# Mutating a nanobody against a VapC family toxin

An alanine on one of the target's helices is a landmark of this site: its side chain is so small that all three binding loops of the starting nanobody crowd around it. The target is a bacterial VapC family toxin from a type II toxin-antitoxin system. Nothing here has been tested at the bench, so every structure and every change in binding is a prediction.

Target sequence: MIILDTHTLIWFIMNDVKLSNNAKKLVVSSEAVFVSVATLWEIAIKMSIGKLSLDGDFDDLFPAQLLANELKVLPIHVDHLSQVSQLPLHHRDPFDRLIIAQGMVENMPIISRDAAFDAYPVKRIW

Starting nanobody: QVQLVESGGGLVQPGGSLRLSCAASGSSFFVRAMGWYRQAPGKQRELVAHILSLRSLKYADSVKGRFTISRDNAKNTVYLQMNSLKPEDTAVYYCNERLLKTIRYPQSFEPIDESWGQGTQVTVSS

Predicted structure:
Amino acid sequence: MIILDTHTLIWFIMNDVKLSNNAKKLVVSSEAVFVSVATLWEIAIKMSIGKLSLDGDFDDLFPAQLLANELKVLPIHVDHLSQVSQLPLHHRDPFDRLIIAQGMVENMPIISRDAAFDAYPVKRIW
Amino acid sequence: QVQLVESGGGLVQPGGSLRLSCAASGSSFFVRAMGWYRQAPGKQRELVAHILSLRSLKYADSVKGRFTISRDNAKNTVYLQMNSLKPEDTAVYYCNERLLKTIRYPQSFEPIDESWGQGTQVTVSS
């Protein structure tokens, strides 16, 4: 079981060259691939404020791409939030902090290019 | 409307290879399911392969291991690599495209448009 961070999801859906070959292979081959509600929330916010522009609206892209790629949505549980409240401030992005906390609580590797995740007791793959 | 243009058919000896391609014109924000069907004389049209995503591919049992479907999203083109061809593969091969929209109850795909190519003849004969 693996969880994607926000950039990894976007780059996978768009077939972007920024997605490493190792990450792409793992996403394609893994039986269960998760995307956090935090990732979807971050994307929606960034699109609404003009900081992210994709080829289509949120409603056109994300329900369809999650279903087509057989990506599972990981809900946010209170245990995940409890873990966020205890995280050291090595990383300040609230969405990434929640994804890290989910990776820790659920014991899931995180597919992310961001080496800052390595400051936490979570497995990062890229 | 999407126009589908097939190419790559022809005459080939048993054991040979052909690569079919199908270029779709136009752009769409919807999920695009593309596939190859074939129809031999006196037979019903049958699915050969389809691709919804890199994680969602399907092949007819009769072609598994010999045929590979792939997609180039930048060129809006789907390919069928046909190896180890047999006389039984002789047919007119049709490209198909379905545009899909998600529905929420239950969450699934609904086709909103379907297009067929005019077909390309593949003949496997000594």

Numbering runs sequentially along each chain, without an antibody scheme. That alanine is the target's Ala68, met by Val31 of CDR1, Leu52 and Ser53 of CDR2, and Phe109 of CDR3. The binder's Arg55 hydrogen-bonds to the target backbone at Val27, Ser30, Asn69 and Glu70, while its Arg104 forms a salt bridge with the target's Asp59. Each variant mutates the working design, the best nanobody so far, and is judged against it.

## Leucine in place of Pro106

Leucine in place of Pro106, in CDR3, gives a predicted gain and is kept. Neither residue touches the target steadily, but the binder's Phe30 now packs against target Gly56 and Asp60, and its Lys101 against Asp60. Removing proline's backbone constraint may let the loops settle differently.

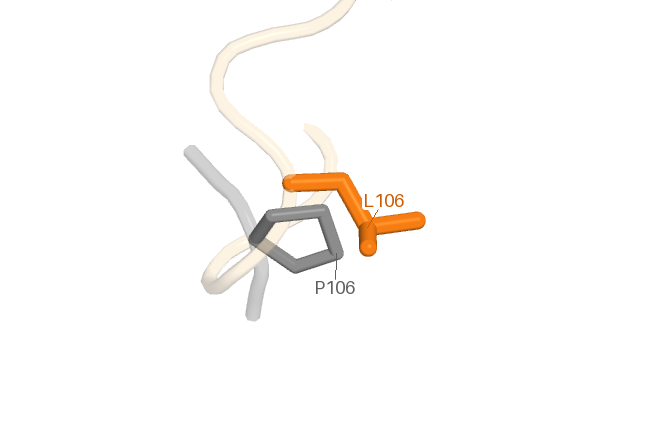
Leucine in place of Pro106, with the old side chain gray, the new one orange, and no target residue (blue in other close-ups) near enough to draw. Dashes in these pictures mark polar contacts in a single prediction; the text follows the consensus of the predictions, so the two can differ.

## Threonine in place of Ser53

With threonine in place of Ser53, in CDR2, the result is a predicted loss. Serine hydrogen-bonds to the backbone of target Ala68, whereas threonine bonds to neighboring Asn69. The binder's Arg55 also trades its bond to the target's Glu70 backbone for a salt bridge. Even one extra methyl group seems to disturb this corner.

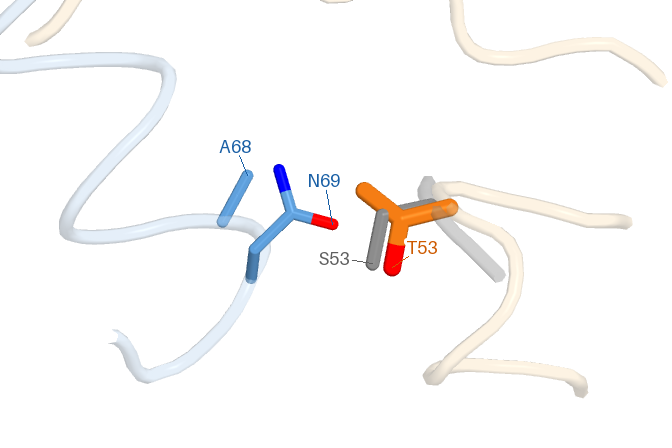
Threonine in place of Ser53, beside target Ala68 and Asn69.

## Asparagine in place of Ser56, arginine in place of Ser108, leucine in place of Phe109

Asparagine at 56 in CDR2, with arginine at 108 and leucine at 109 in CDR3, brings a predicted gain, and all three enter the working design. Positions 56 and 108 only graze the target, before and after. Leu109 keeps the phenylalanine's hydrophobic contact with target Ala64 and Leu67 but gives up Ala68. An aromatic ring appears unnecessary here, though no one mutation can take the credit.

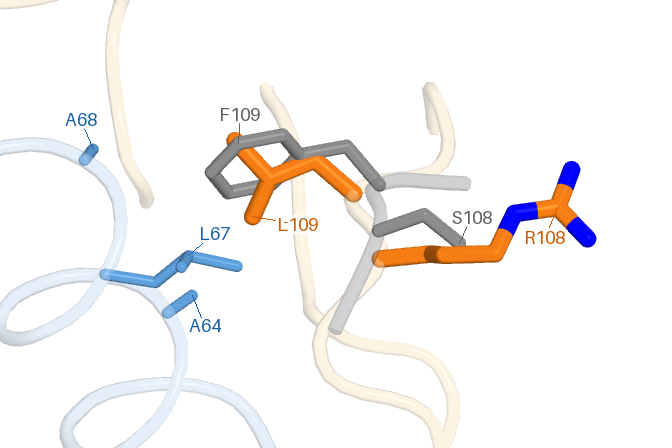
Leucine in place of Phe109 and arginine in place of Ser108, with target Ala64, Leu67 and Ala68.

## Isoleucine in place of Phe30

Isoleucine in place of Phe30, in CDR1, leaves predicted binding about level and is not adopted. Phenylalanine lies against target Asp55, Gly56 and Leu61, and its backbone hydrogen-bonds to Gln65; isoleucine only brushes this patch. New packing by the binder's Phe29 and Leu109 may compensate.

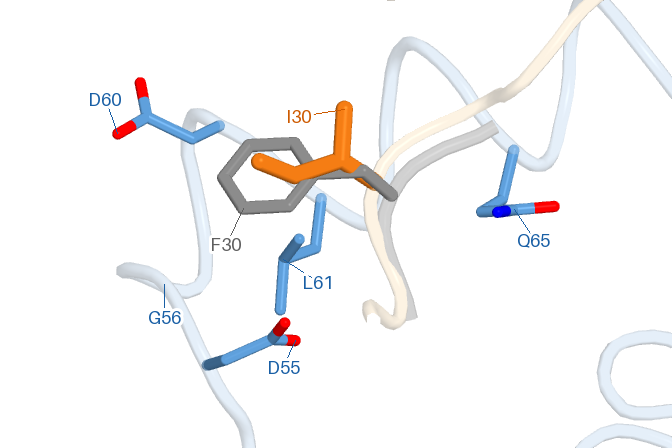
Isoleucine in place of Phe30, near target Asp55, Gly56, Leu61 and Gln65.

## Threonine in place of Ser28, asparagine in place of Gln107, tyrosine in place of Asp113

A predicted gain follows from threonine at 28 in CDR1, with asparagine at 107 and tyrosine at 113 in CDR3, and the set is carried forward. Threonine preserves the serine's hydrogen bond to target Asp55. Asn107 rests against target Leu67, which the longer glutamine hardly reached, while position 113 stays off the interface. The closer fit at 107 may help, but it is not tested alone.

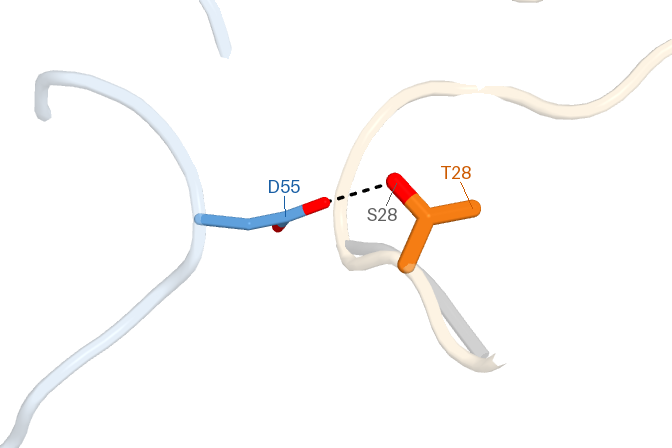
Threonine in place of Ser28, beside target Asp55.

## Isoleucine in place of Phe30, serine in place of Asn56, valine in place of Thr102

Combining isoleucine at 30, serine at 56 and valine at 102 produces a predicted loss. Valine, in CDR3, still covers target Pro63 and Ala64 but lacks the hydroxyl that bonds threonine to the Ala64 backbone. Ile30 sits loosely, Ser56 remains peripheral, and the binder's Thr28 and Phe29 lose their hydrogen bonds to target Asp55. The missing bonds are a plausible cause.

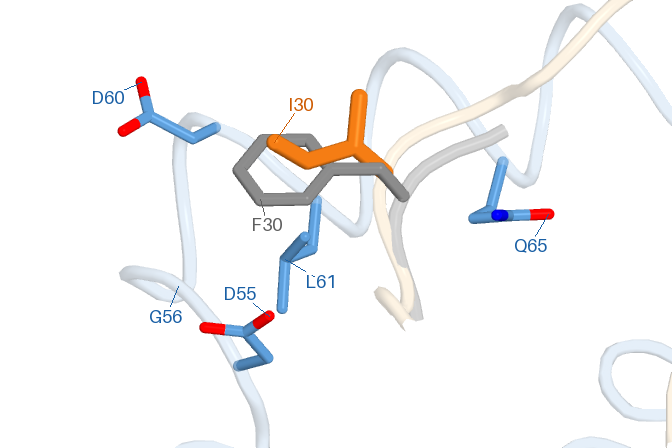
Isoleucine in place of Phe30, with target Asp55, Gly56, Asp60, Leu61 and Gln65.

## Isoleucine in place of Ser53

Isoleucine in place of Ser53 causes a large predicted loss. No reliable bound structure emerges, so there are no new contacts to inspect. Isoleucine cannot reproduce serine's side-chain hydrogen bond to target Ala68, and its branched bulk probably fits poorly beside target Asn69.

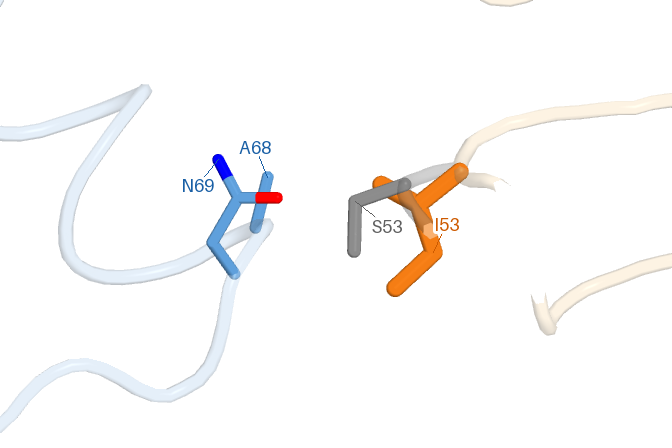
Isoleucine in place of Ser53, next to target Ala68 and Asn69.

## Isoleucine in place of Phe30, aspartate in place of Leu99, asparagine in place of Ile103

Isoleucine at 30, with aspartate at 99 and asparagine at 103 in CDR3, comes out as a predicted loss. Ile30 has no lasting target contact, and the binder's Phe29 lets go of target Ile10 and Asp55. Positions 99 and 103 are off the interface in both forms. Their hydrophobic side chains may support the loop, but the contacts cannot show that.

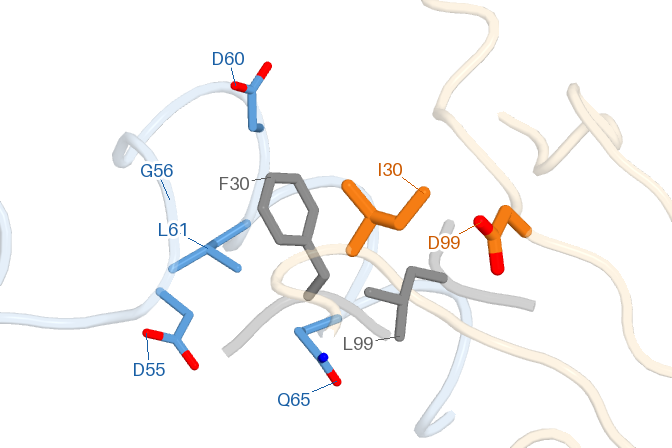
Isoleucine in place of Phe30 and aspartate in place of Leu99, with target Asp55, Gly56 and Leu61.

## Isoleucine in place of Phe30, aspartate in place of Leu99, valine in place of Thr102

This variant joins isoleucine at 30, aspartate at 99 and valine at 102, for a predicted loss. Val102 keeps its packing without the bond to target Ala64, Ile30 skims target Leu61 and Gln65, and Asp99 makes no steady contact. CDR1 also loses its bonds to target Asp55, so the cost cannot be pinned on valine.

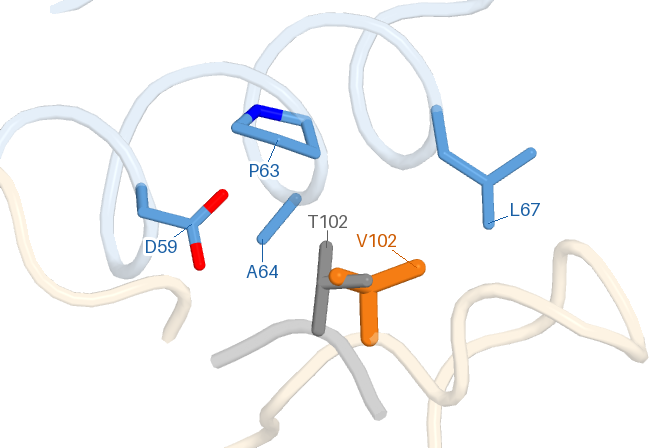
Valine in place of Thr102, with target Asp59, Pro63, Ala64 and Leu67.

## Isoleucine in place of Phe30

On its own in the current working design, isoleucine in place of Phe30 makes essentially no predicted difference, and phenylalanine stays. Of the ring's contacts, only the packing on target Leu61 survives. This tolerance suggests that the losses in combination depend on the accompanying mutations.

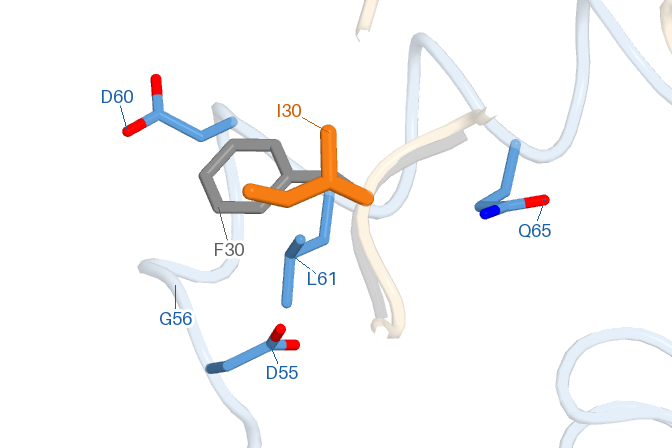
Isoleucine in place of Phe30, near target Gly56, Leu61 and Gln65.

## Arginine in place of Thr28, histidine in place of Phe29, valine in place of Leu54

Arginine at 28 and histidine at 29 in CDR1, with valine at 54 in CDR2, lead to a large predicted loss. By now Phe29 nestles among the target's Ile10, Ile13, Met14, Leu54, Leu61 and Phe62, with backbone bonds to Asp55 and Gln65. The more polar histidine leaves that pocket for target Gly56, and the nanobody shifts. Arg28 loses the bond to target Asp55, while Val54 keeps the leucine's contact with target Phe12. The vacated pocket is the likeliest explanation.

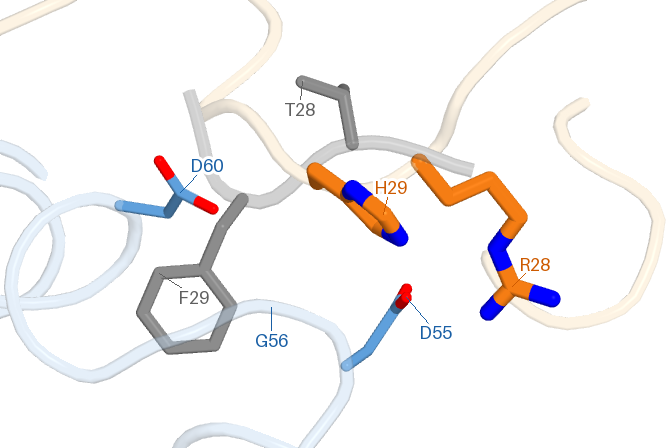
Histidine in place of Phe29 and arginine in place of Thr28, with target Asp55, Gly56 and Asp60.

## Phenylalanine in place of Ser53, isoleucine in place of Arg104, aspartate in place of Leu109

The predicted loss is large with phenylalanine at 53, isoleucine at 104 and aspartate at 109. The complex cannot be modelled with confidence. Chemically, each mutation is suspect: a ring replaces the small hydrogen-bonding serine, isoleucine cannot form a salt bridge with target Asp59, and a charge takes over the hydrophobic contact with target Ala64 and Leu67.

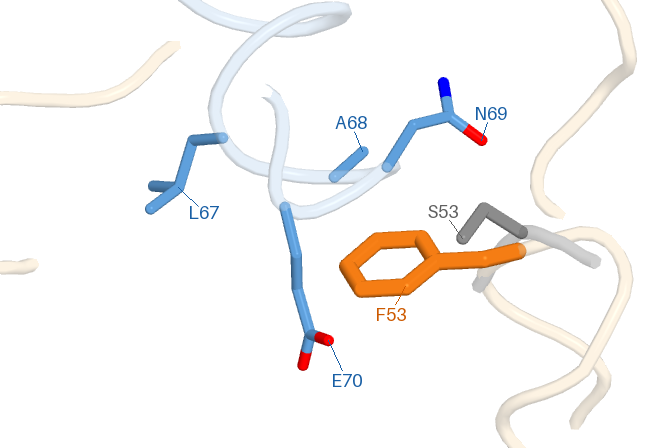
Phenylalanine in place of Ser53, with target Leu67, Ala68, Asn69 and Glu70.

## Histidine in place of Phe30, arginine in place of Val31, alanine in place of Arg108

Histidine at 30, arginine at 31 and alanine at 108 together incur a large predicted loss. His30 retains much of the phenylalanine's contact, and position 108 stays marginal. Val31, however, fits against target Ala64, Gln65 and Ala68, whereas arginine merely grazes Asp60 and Gln65. The binder's Phe29 also slips from target Ile10 and Ile13. A long, charged side chain at 31 may be unseating CDR1.

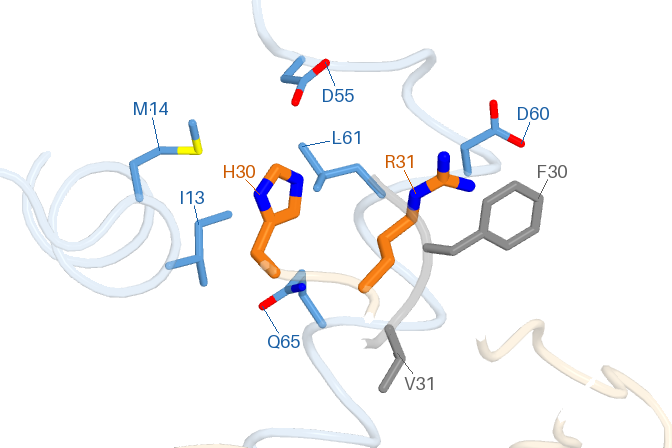
Histidine in place of Phe30 and arginine in place of Val31, with target Ile13, Asp55, Asp60, Leu61 and Gln65.

## Alanine in place of Phe29, isoleucine in place of Phe30, valine in place of Thr102

Alanine at 29, isoleucine at 30 and valine at 102 yield a predicted loss. Alanine is too short to fill the hydrophobic pocket and makes no steady contact. Ile30 just reaches target Gln65, and Val102 lacks the bond to target Ala64. Losing the Phe29 ring probably contributes, although other variants with Ile30 and Val102 lose ground even with it present.

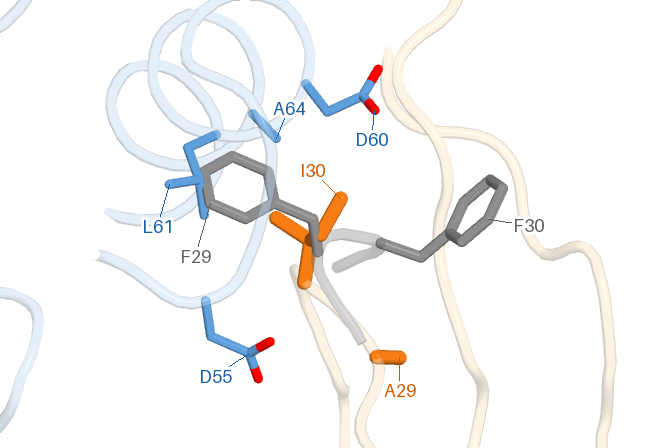
Alanine in place of Phe29 and isoleucine in place of Phe30, with target Asp55, Asp60, Leu61 and Ala64.

## Tyrosine in place of Ser53, glutamate in place of Arg104, tryptophan in place of Arg108

Tyrosine at 53, glutamate at 104 and tryptophan at 108 give a large predicted loss, leaving no trustworthy bound structure. Tyrosine's hydroxyl lies too far out to mimic serine's, and glutamate would face the like charge of target Asp59. What tryptophan does at the rim is unknown.

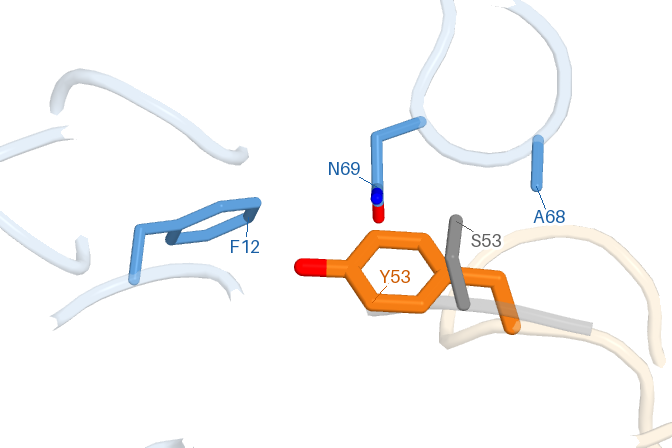
Tyrosine in place of Ser53, with target Phe12, Ala68 and Asn69.

## The final design and what the target wants

The best design carries Thr28, Asn56, Leu106, Asn107, Arg108, Leu109 and Tyr113. It shows a large predicted gain over the start, with moderate confidence in the modelled interface.

Final nanobody: QVQLVESGGGLVQPGGSLRLSCAASGSTFFVRAMGWYRQAPGKQRELVAHILSLRNLKYADSVKGRFTISRDNAKNTVYLQMNSLKPEDTAVYYCNERLLKTIRYLNRLEPIYESWGQGTQVTVSS

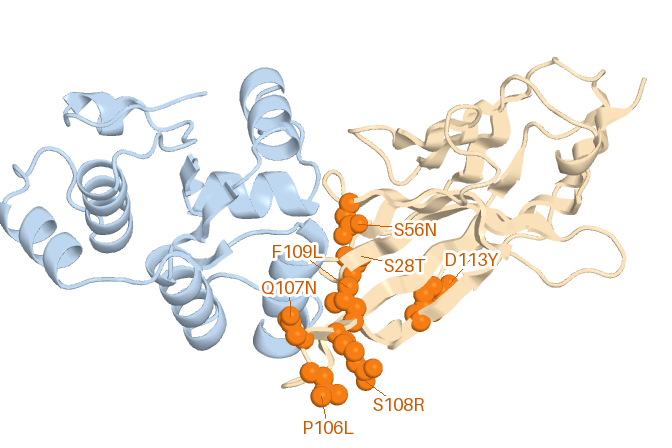
The final complex, target pale blue and binder pale orange, with side chains that differ from the start as orange spheres.

In CDR1, the predictions favor phenylalanine at 29 for the hydrophobic pocket, a small hydroxyl side chain at 28 for target Asp55, and compact valine at 31. Position 30 tolerates isoleucine. In CDR2 they favor serine at 53, where every larger replacement fares worse, alongside Arg55 and its bonds to the target backbone, a residue never varied here.

In CDR3 they favor threonine at 102 for the target's Ala64 backbone, a positive charge at 104 for its Asp59, and a hydrophobic residue at 109 for its Ala64 and Leu67. Leucine is preferred to proline at 106, despite making no steady contact. Avoid bulk at 53 above all and, on the weaker evidence of combined mutations, a small or polar residue at 29, a charge at 31 or 109, and an acid at 99 or 104.